# Review of minibinder variants against a bacterial transcriptional regulator

The target, a bacterial transcriptional regulator or possibly one domain of it: METASGTAESPDPVPALAREIFTGVAGKWALLILETLADRTLRFSELKRQVPGISHKMLAQTLRALERDAVVHRTVHPTVPPSVEYRLTEAGRELRGTVFGLCAWTRRHYAEIEAARRRSG

The starting design, a minibinder of 65 residues: PSESEYSDRFFDEQLGKLKGLTPADKAEARRLFRQYKRENPEEDPVTSAMGMLTFAIIRRAMRRQ

Here is the predicted structure of the unmutated complex.
């Protein structure tokens, strides 16, 4: 018997998690990191050099958050000293595409969006 | 068109671009998107669309392991 109580309450945590991940990815530094990584694999120093203005602390914090959310994959090579590289996961590439898809969509429909926002605001 | 109406079009366009989703995955994501908008009318509906597109990506990843 598949019964859902009239007030089924065991909320699926995945939609809330997904929104948290999107919020993190939509941040300024995260978007720049995603764009810079694209289909490449880069070391920390290479990535820092290619994201103008980002501090070491901010890059490290942002990469940790992206790795935690499985948007970025971190590879540690067992050299001396260890070599660490970053790349987008498959989900990360798709999220990058979706976020930039919003930008492209907005440019195509700018006047319509502005009119709708004025009516709602 | 209203904000809700253009967010529906954006959502459908982007959902169609995601590869590897079954028809059932797409239906679930669309249902949750509409449900979420009803339950959170004060949130920008484009933001809601982005969140539920992210959900679709994650749900597929979880099923593929």
């Amino acid at each position: 018997m598949e019964t859902a109580s009239g007030t089924a309450e065991s909320p699926d945590p995945v939609p809330a998690l997904a929104r948290e991940i999107f919020t993190g990815v939509a941040g300024k530094w995260a978007l720049l990191i995603l764009e810079t990584l694209a289909d490449r694999t880069l070391r920390f120093s290479e990535l820092k050099r290619q994201v103008p203005g980002i501090s070491h602390k901010m890059l490290a914090q942002t990469l940790r958050a992206l790795e935690r959310d499985a948007v970025v994959h971190r590879t540690v090579h067992p050299t001396v000293p260890p070599s660490v590289e970053y790349r987008l996961t498959e989900a990360g590439r798709e999220l990058r595409g979706t976020v930039f898809g919003l930008c492209a969509w907005t440019r195509r429909h700018y006047a319509e969006i502005e009119a709708a926002r004025r009516r709602s605001g | 068109p209203s904000e809700s109406e253009y967010s529906d079009r954006f959502f459908d366009e982007q959902l169609g671009k995601l590869k590897g989703l079954t028809p059932a995955d797409k239906a679930e994501a669309r249902r949750l998107f509409r449900q979420y908008k009803r339950e959170n009318p004060e949130e920008d509906p484009v933001t809601s669309a982005m969140g539920m597109l992210t959900f679709a990506i994650i749900r597929r990843a979880m099923r593929r392991q």

The site is almost entirely helical and draws on two parts of the target chain. Near the N-terminus, the target contributes V14, P15, A18, R19, I21 and F22. A longer stretch, from E90 to S120, has the nonpolar L95, V99, L102 and W105 around its middle, together with T98 and G101. The acidic E90 and E94 lie at one end of this stretch, while the other end mixes the charged R108, E112, R117 and R119 with the nonpolar I113 and A116.

The binder has three helices, and its starting sequence cannot be placed on the target with confidence. Each candidate makes one substitution in the current lead, meaning the best design so far, and is compared with it. All structures and binding changes described here are computational predictions, not experimental observations.

## 1. Y6K

Y6K, in the binder's first helix, is inferior by the score to the starting design. The substitution trades a broad aromatic ring for a flexible, positively charged side chain. Neither sequence has a reliable position on the target, so contacts cannot explain the difference. The starting design remains the current lead.

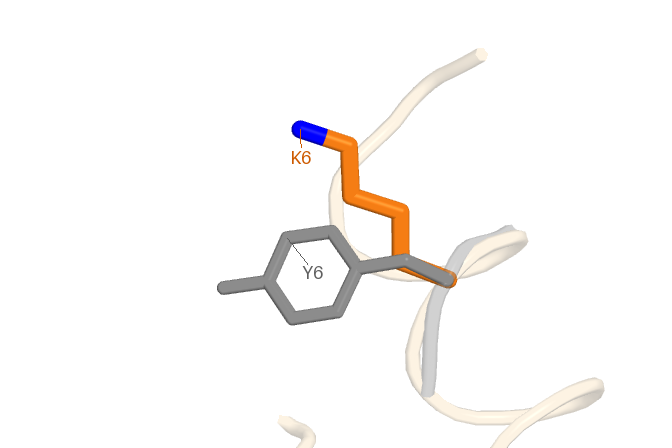
Y6K with the old binder laid onto the new pose, the old side chain in gray and the new one in orange; blue is for target residues, though none is close enough to be drawn here. These views use one predicted model apiece and draw its polar contacts as dashes; a bond that most other predictions lack is treated as absent in the text.

## 2. V46F

V46F, in the binder's third helix, is predicted to be advantageous. With valine the placement of the binder is uncertain, whereas with phenylalanine the complex is well defined and F46 rests against the target's L102 and W105. A phenyl ring reaches farther than valine and offers a wide nonpolar face to leucine and tryptophan, so it plausibly gives the helix an anchor. This candidate becomes the current lead.

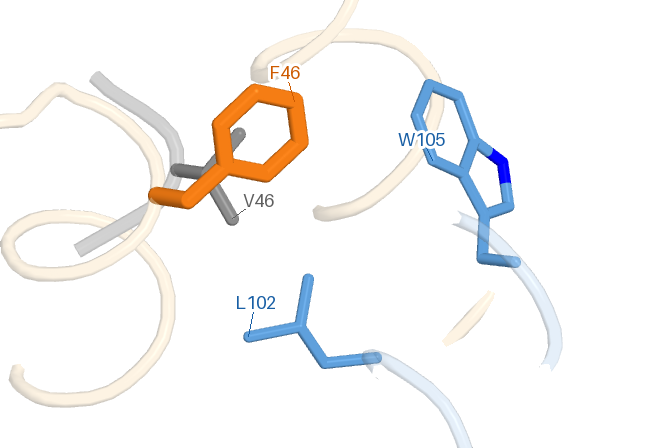
V46F with the target's L102 and W105.

## 3. M50W

The predicted effect of M50W, one turn farther along the third helix, is strongly negative. In the current lead, M50 sits among the target's F22, T98, V99 and L102, where it bridges the two parts of the site. With tryptophan there, the binder has no dependable placement. A likely reason is that the rigid double ring cannot fit a space that the slender, flexible methionine can adapt to. M50 is retained.

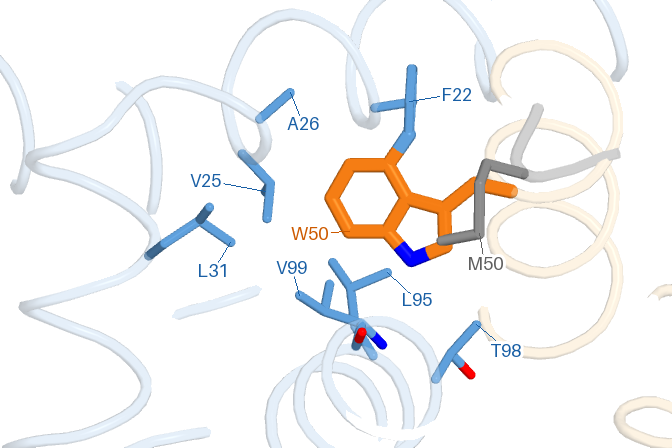
M50W with the target's F22, V25, A26, L31, L95, T98 and V99.

## 4. F10M

F10M, in the first helix, is expected to reduce affinity sharply. The binder's F10 lies against the target's L102 and W105, the same pair that F46 engages, and with methionine the model no longer settles on a trustworthy complex. Both side chains are hydrophobic, so nonpolar character alone appears insufficient. The flat, rigid ring may be what this surface needs. The current lead keeps F10.

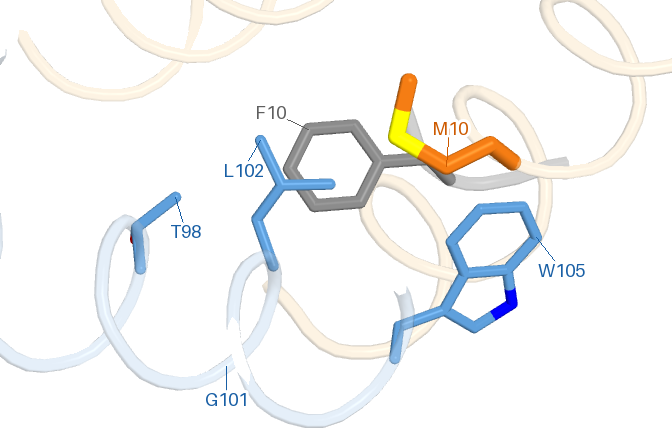
F10M with the target's T98, G101, L102 and W105.

## 5. G51I

The candidate carrying G51I, in the third helix, is superior by the score. Glycine only grazes the target's A18, R19 and F22, while isoleucine makes real packing contact with A18 and R19. The added side chain probably fills a gap over the alanine and the aliphatic stem of the arginine, and replacing glycine may also steady the helix.

There are changes elsewhere too. The binder's Y36 and M52 stop packing against the target's R19, and the binder's E28 is no longer close to the like-charged D12 of the target. Relief of that repulsion could be part of the benefit. G51I joins V46F in the current lead.

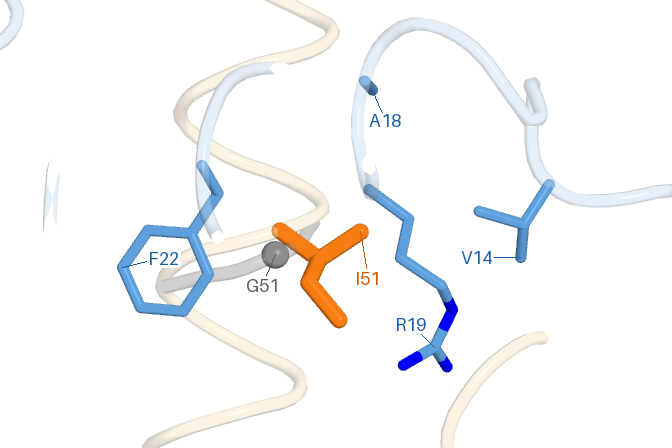
G51I with the target's V14, A18, R19 and F22.

## 6. M50I

M50I is predicted to be severely damaging. Methionine at this third-helix position touches the target's F22, T98, V99 and L102, but the isoleucine variant cannot be positioned with any certainty. The two residues are similar in size and both nonpolar, which points to shape. Isoleucine is shorter and branches next to the backbone, so it may crowd the entrance to the space without reaching as far in. The substitution is not kept.

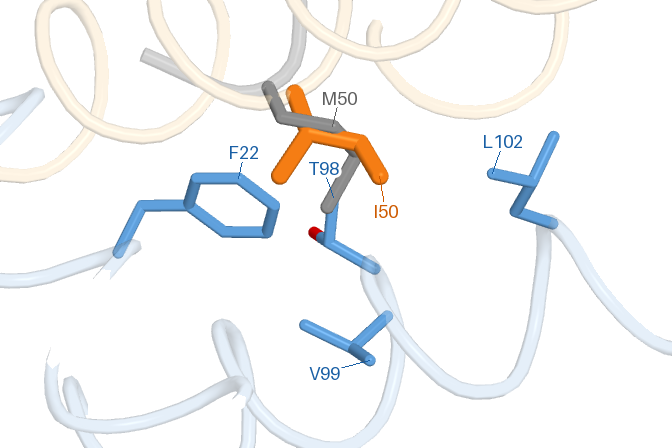
M50I with the target's F22, T98, V99 and L102.

## 7. M50A

With M50A at the same position, the candidate is far inferior by the score. The complex remains defined, but alanine reaches only the target's F22, giving up T98, V99 and L102. A new contact between the binder's F10 and the target's G101 does not compensate.

A larger, a branched and a smaller residue all fare much worse than methionine. Together they suggest a space that needs filling and that suits a long, unbranched side chain. M50 stays.

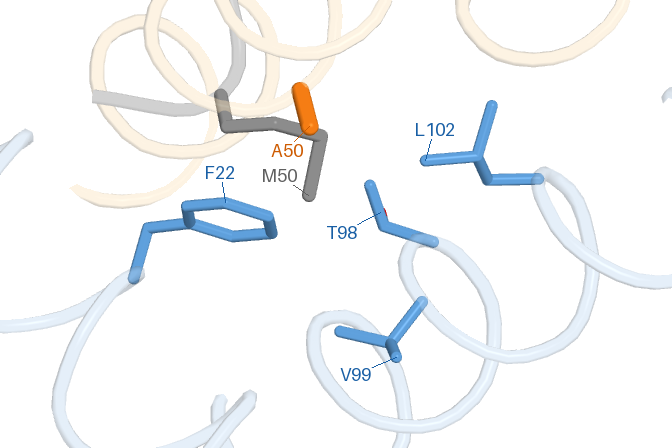
M50A with the target's F22, T98, V99 and L102.

## 8. E39Y

E39Y, in the second helix, has a strongly negative predicted effect. The binder's E39 makes no persistent contact with the target, yet the tyrosine variant loses its well-defined binding mode. The contacts do not explain this result. An effect on the binder's own fold or charge balance is conceivable, but remains a guess. The current lead is unchanged.

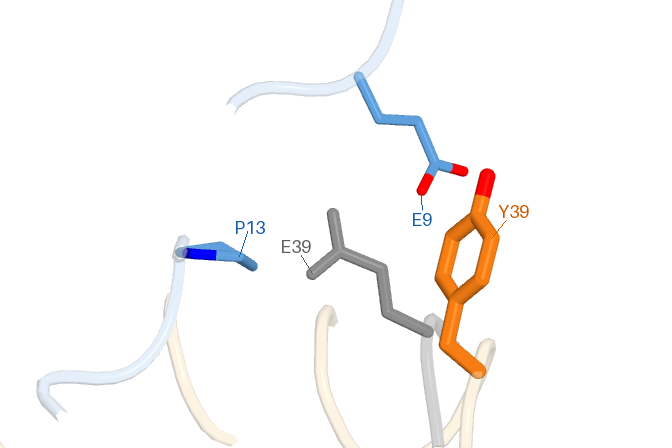
E39Y, with the variant laid onto the earlier design's pose and the target's E9 and P13 drawn.

## 9. F10Y

A large reduction in affinity is expected from F10Y, which adds a hydroxyl to the ring in the first helix. Tyrosine preserves the packing against the target's L102 and W105 and adds a hydrogen bond to the backbone of the target's T98, so the contacts alone do not account for the loss.

One possibility is that removing the hydroxyl from water, and making room for it, costs more than the bond returns. Taken with F10M, the result suggests a preference for a ring that is wholly nonpolar. F10 is retained.

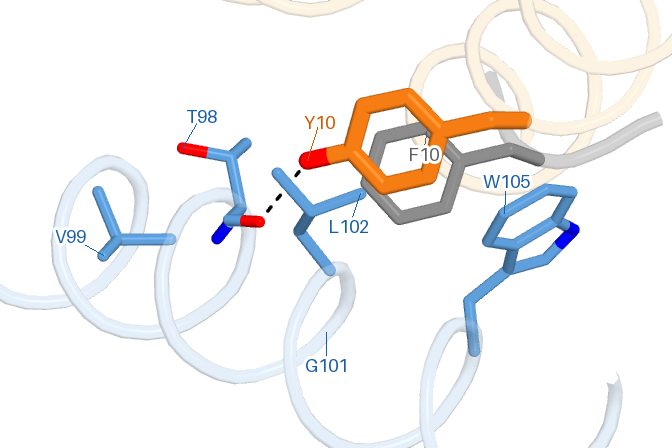
F10Y with the target's T98, V99, G101, L102 and W105.

## 10. Y36I

Y36I, in the second helix, is predicted to be highly damaging. In the current lead, Y36 forms a hydrogen bond with the target's R19, while the isoleucine variant has no reliable docked arrangement. Isoleucine lacks both the reach and the hydroxyl of tyrosine. The lost bond is a reasonable explanation, although this substitution cannot separate it from the loss of the ring. Y36 stays in place.

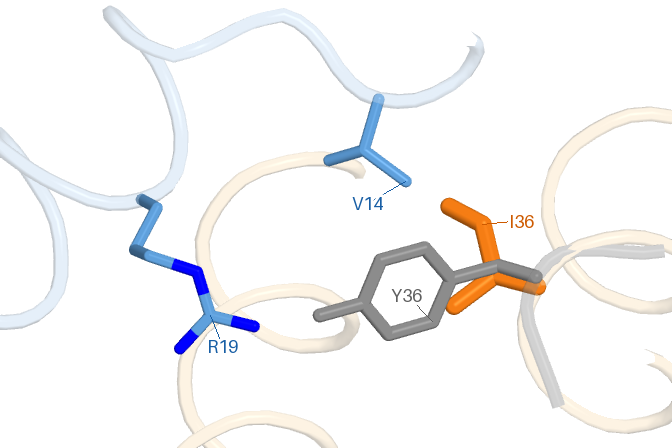
Y36I, with the variant laid onto the earlier design's pose and the target's V14 and R19 drawn.

## 11. Y6L

Y6L, in the first helix, is expected to enhance affinity. Tyrosine contacts only the target's W105, whereas leucine in this candidate meets W105, E112 and I113. One turn away, the binder's R9 gains a salt bridge with the target's E112.

The more compact leucine may let the helix settle closer to the target, helping both packing and charge pairing. A preference for nonpolar packing would also fit Y6K, though that substitution belongs to an earlier background with uncertain placement. Y6L is carried forward with V46F/G51I.

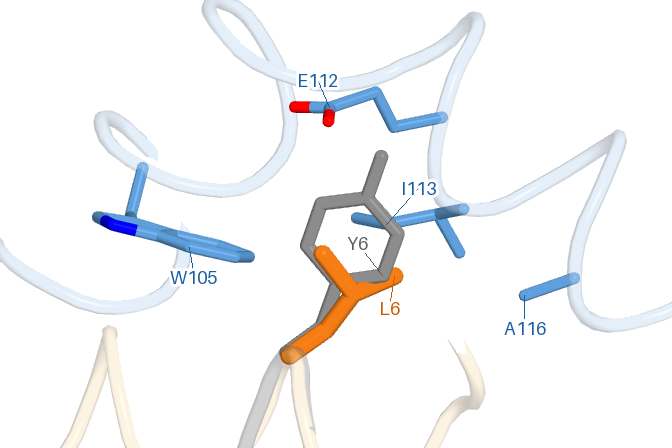
Y6L, with the old binder laid onto the new pose and the target's W105, E112, I113 and A116 drawn.

## 12. R60K

For R60K, toward the end of the third helix, the predicted effect is positive. Arginine forms a salt bridge with the target's E94, and lysine pairs with both E90 and E94. Since the charge is the same, geometry is the likely cause: the compact amino group may sit more easily between two glutamates about a helical turn apart. The current lead becomes Y6L/V46F/G51I/R60K.

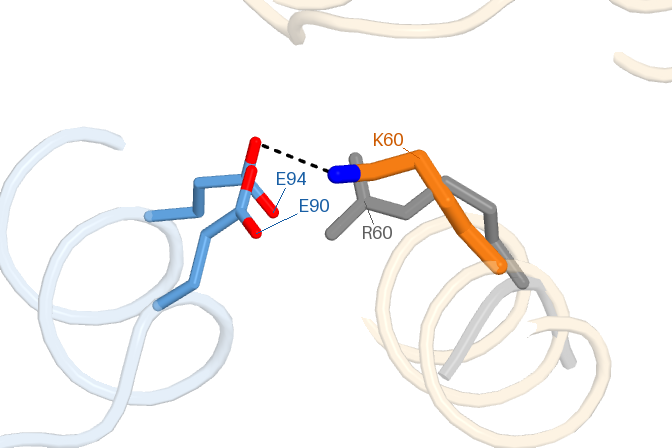
R60K with the target's E90 and E94.

## 13. I57N

I57N, in the third helix, is far inferior to the current lead by the score. Isoleucine fits against the target's A91, E94 and L95, and asparagine keeps only A91. The effects extend along the helix, as the binder's F46 loses contact with the target's I113 and K60 loses its salt bridge to the target's E90. The binder's I58 does pick up the target's L17.

A polar amide is probably a poor match for this largely nonpolar patch, and the distant changes suggest that the helix shifts. I57 is retained.

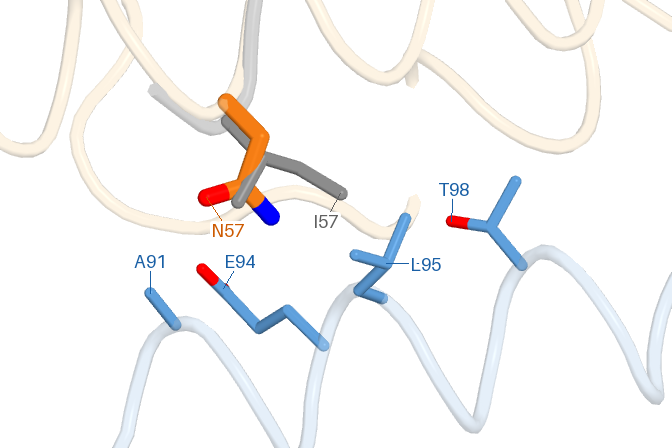
I57N with the target's A91, E94, L95 and T98.

## 14. F55E

F55E, also in the third helix, is predicted to be tolerated, with essentially no net change. Phenylalanine leans on the target's V14, and glutamate touches both V14 and P15. The binder's I58 gains contact with the target's V14 and L17, and its R59 also reaches V14. In exchange, I51 leaves the target's A18 and R64 loses its salt bridge to the target's E90.

These gains and losses may roughly cancel, and the aromatic ring does not appear essential here. With no clear advantage from the substitution, the current lead keeps F55.

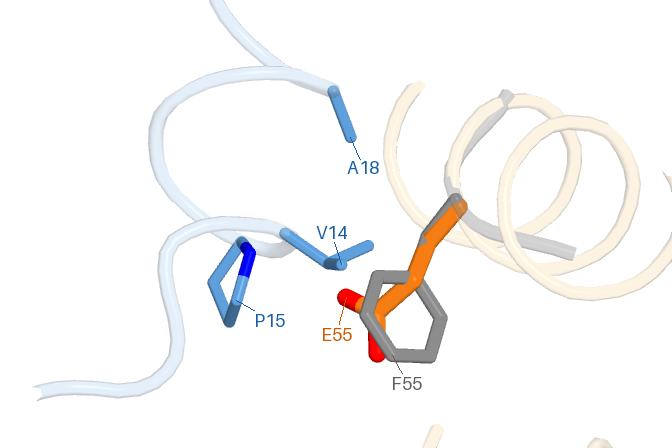
F55E with the target's V14, P15 and A18.

## 15. E3L

The predicted effect of E3L, near the start of the first helix, is neutral. Both side chains lie against the target's A116 and R117, but only glutamate forms a salt bridge with R117. That bridge may contribute little, as is common for ion pairs exposed to water, or the nonpolar contact of leucine may make up for it. E3 stays.

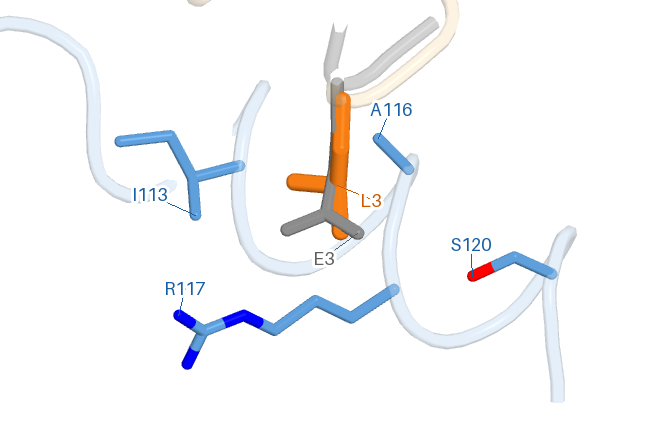
E3L with the target's I113, A116, R117 and S120.

## 16. N40Q

N40Q, in the loop between the second and third helices, is about level with the current lead by the score. Asparagine has no lasting contact with the target, and glutamine, longer by a methylene group, just brushes the target's R19. So marginal a contact probably adds little, and the substitution is not carried forward.

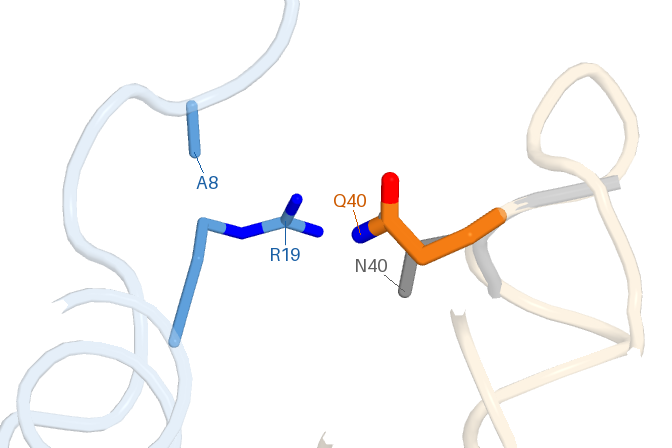
N40Q with the target's A8 and R19.

## The resulting design

The overall best design is Y6L/V46F/G51I/R60K, from candidate 12. It is far superior to the starting design by the score, and its interface is predicted with confidence.

Its sequence is: PSESELSDRFFDEQLGKLKGLTPADKAEARRLFRQYKRENPEEDPFTSAMIMLTFAIIRKAMRRQ

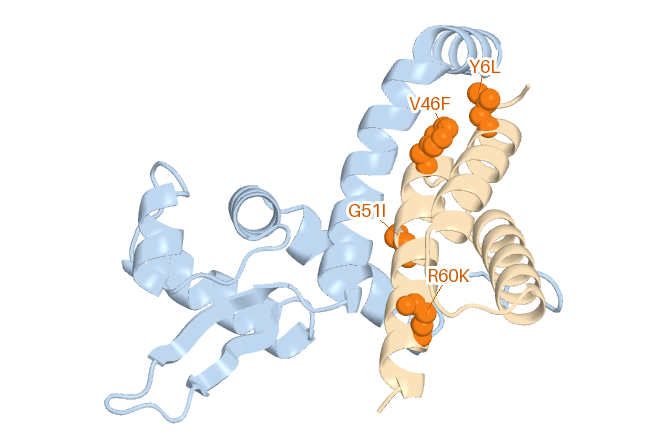
The whole final complex, with the target in pale blue, the binder in pale orange and the side chains of Y6L/V46F/G51I/R60K as orange spheres.

## What this target wants from a binder

The predictions favor a closely fitted nonpolar core supplied by the binder's first and third helices. Phenylalanines at binder positions 10 and 46 cover the target's L102 and W105, and a methionine at 50 reaches among the target's F22, T98, V99 and L102. Aliphatic side chains extend this core: leucine at 6 against the target's E112 and I113, isoleucine at 51 against A18 and R19, and isoleucine at 57 against A91, E94 and L95. The binder's L53, T54 and I58 add further packing in the model, although no candidate tests them.

Around the core, the predictions favor complementary polar groups, notably a tyrosine at 36 that hydrogen bonds to the target's R19 and a lysine at 60 that pairs with E90 and E94. The binder's R9, E13, E43, D44 and R64 form modelled salt bridges with the target's E112, R108, R19, R117 and E90, respectively, but their individual worth is untested. Binder positions 3, 40 and 55 each accept the one alternative tried and look like the most forgiving places to vary.

The predictions argue against tryptophan, isoleucine or alanine at 50, methionine or tyrosine at 10, asparagine at 57 and isoleucine at 36. They also disfavor lysine at 6 and tyrosine at 39, for reasons the contacts leave open. At the core, they favor preserving side-chain shape and nonpolar fit, even over a substitution that offers an extra hydrogen bond.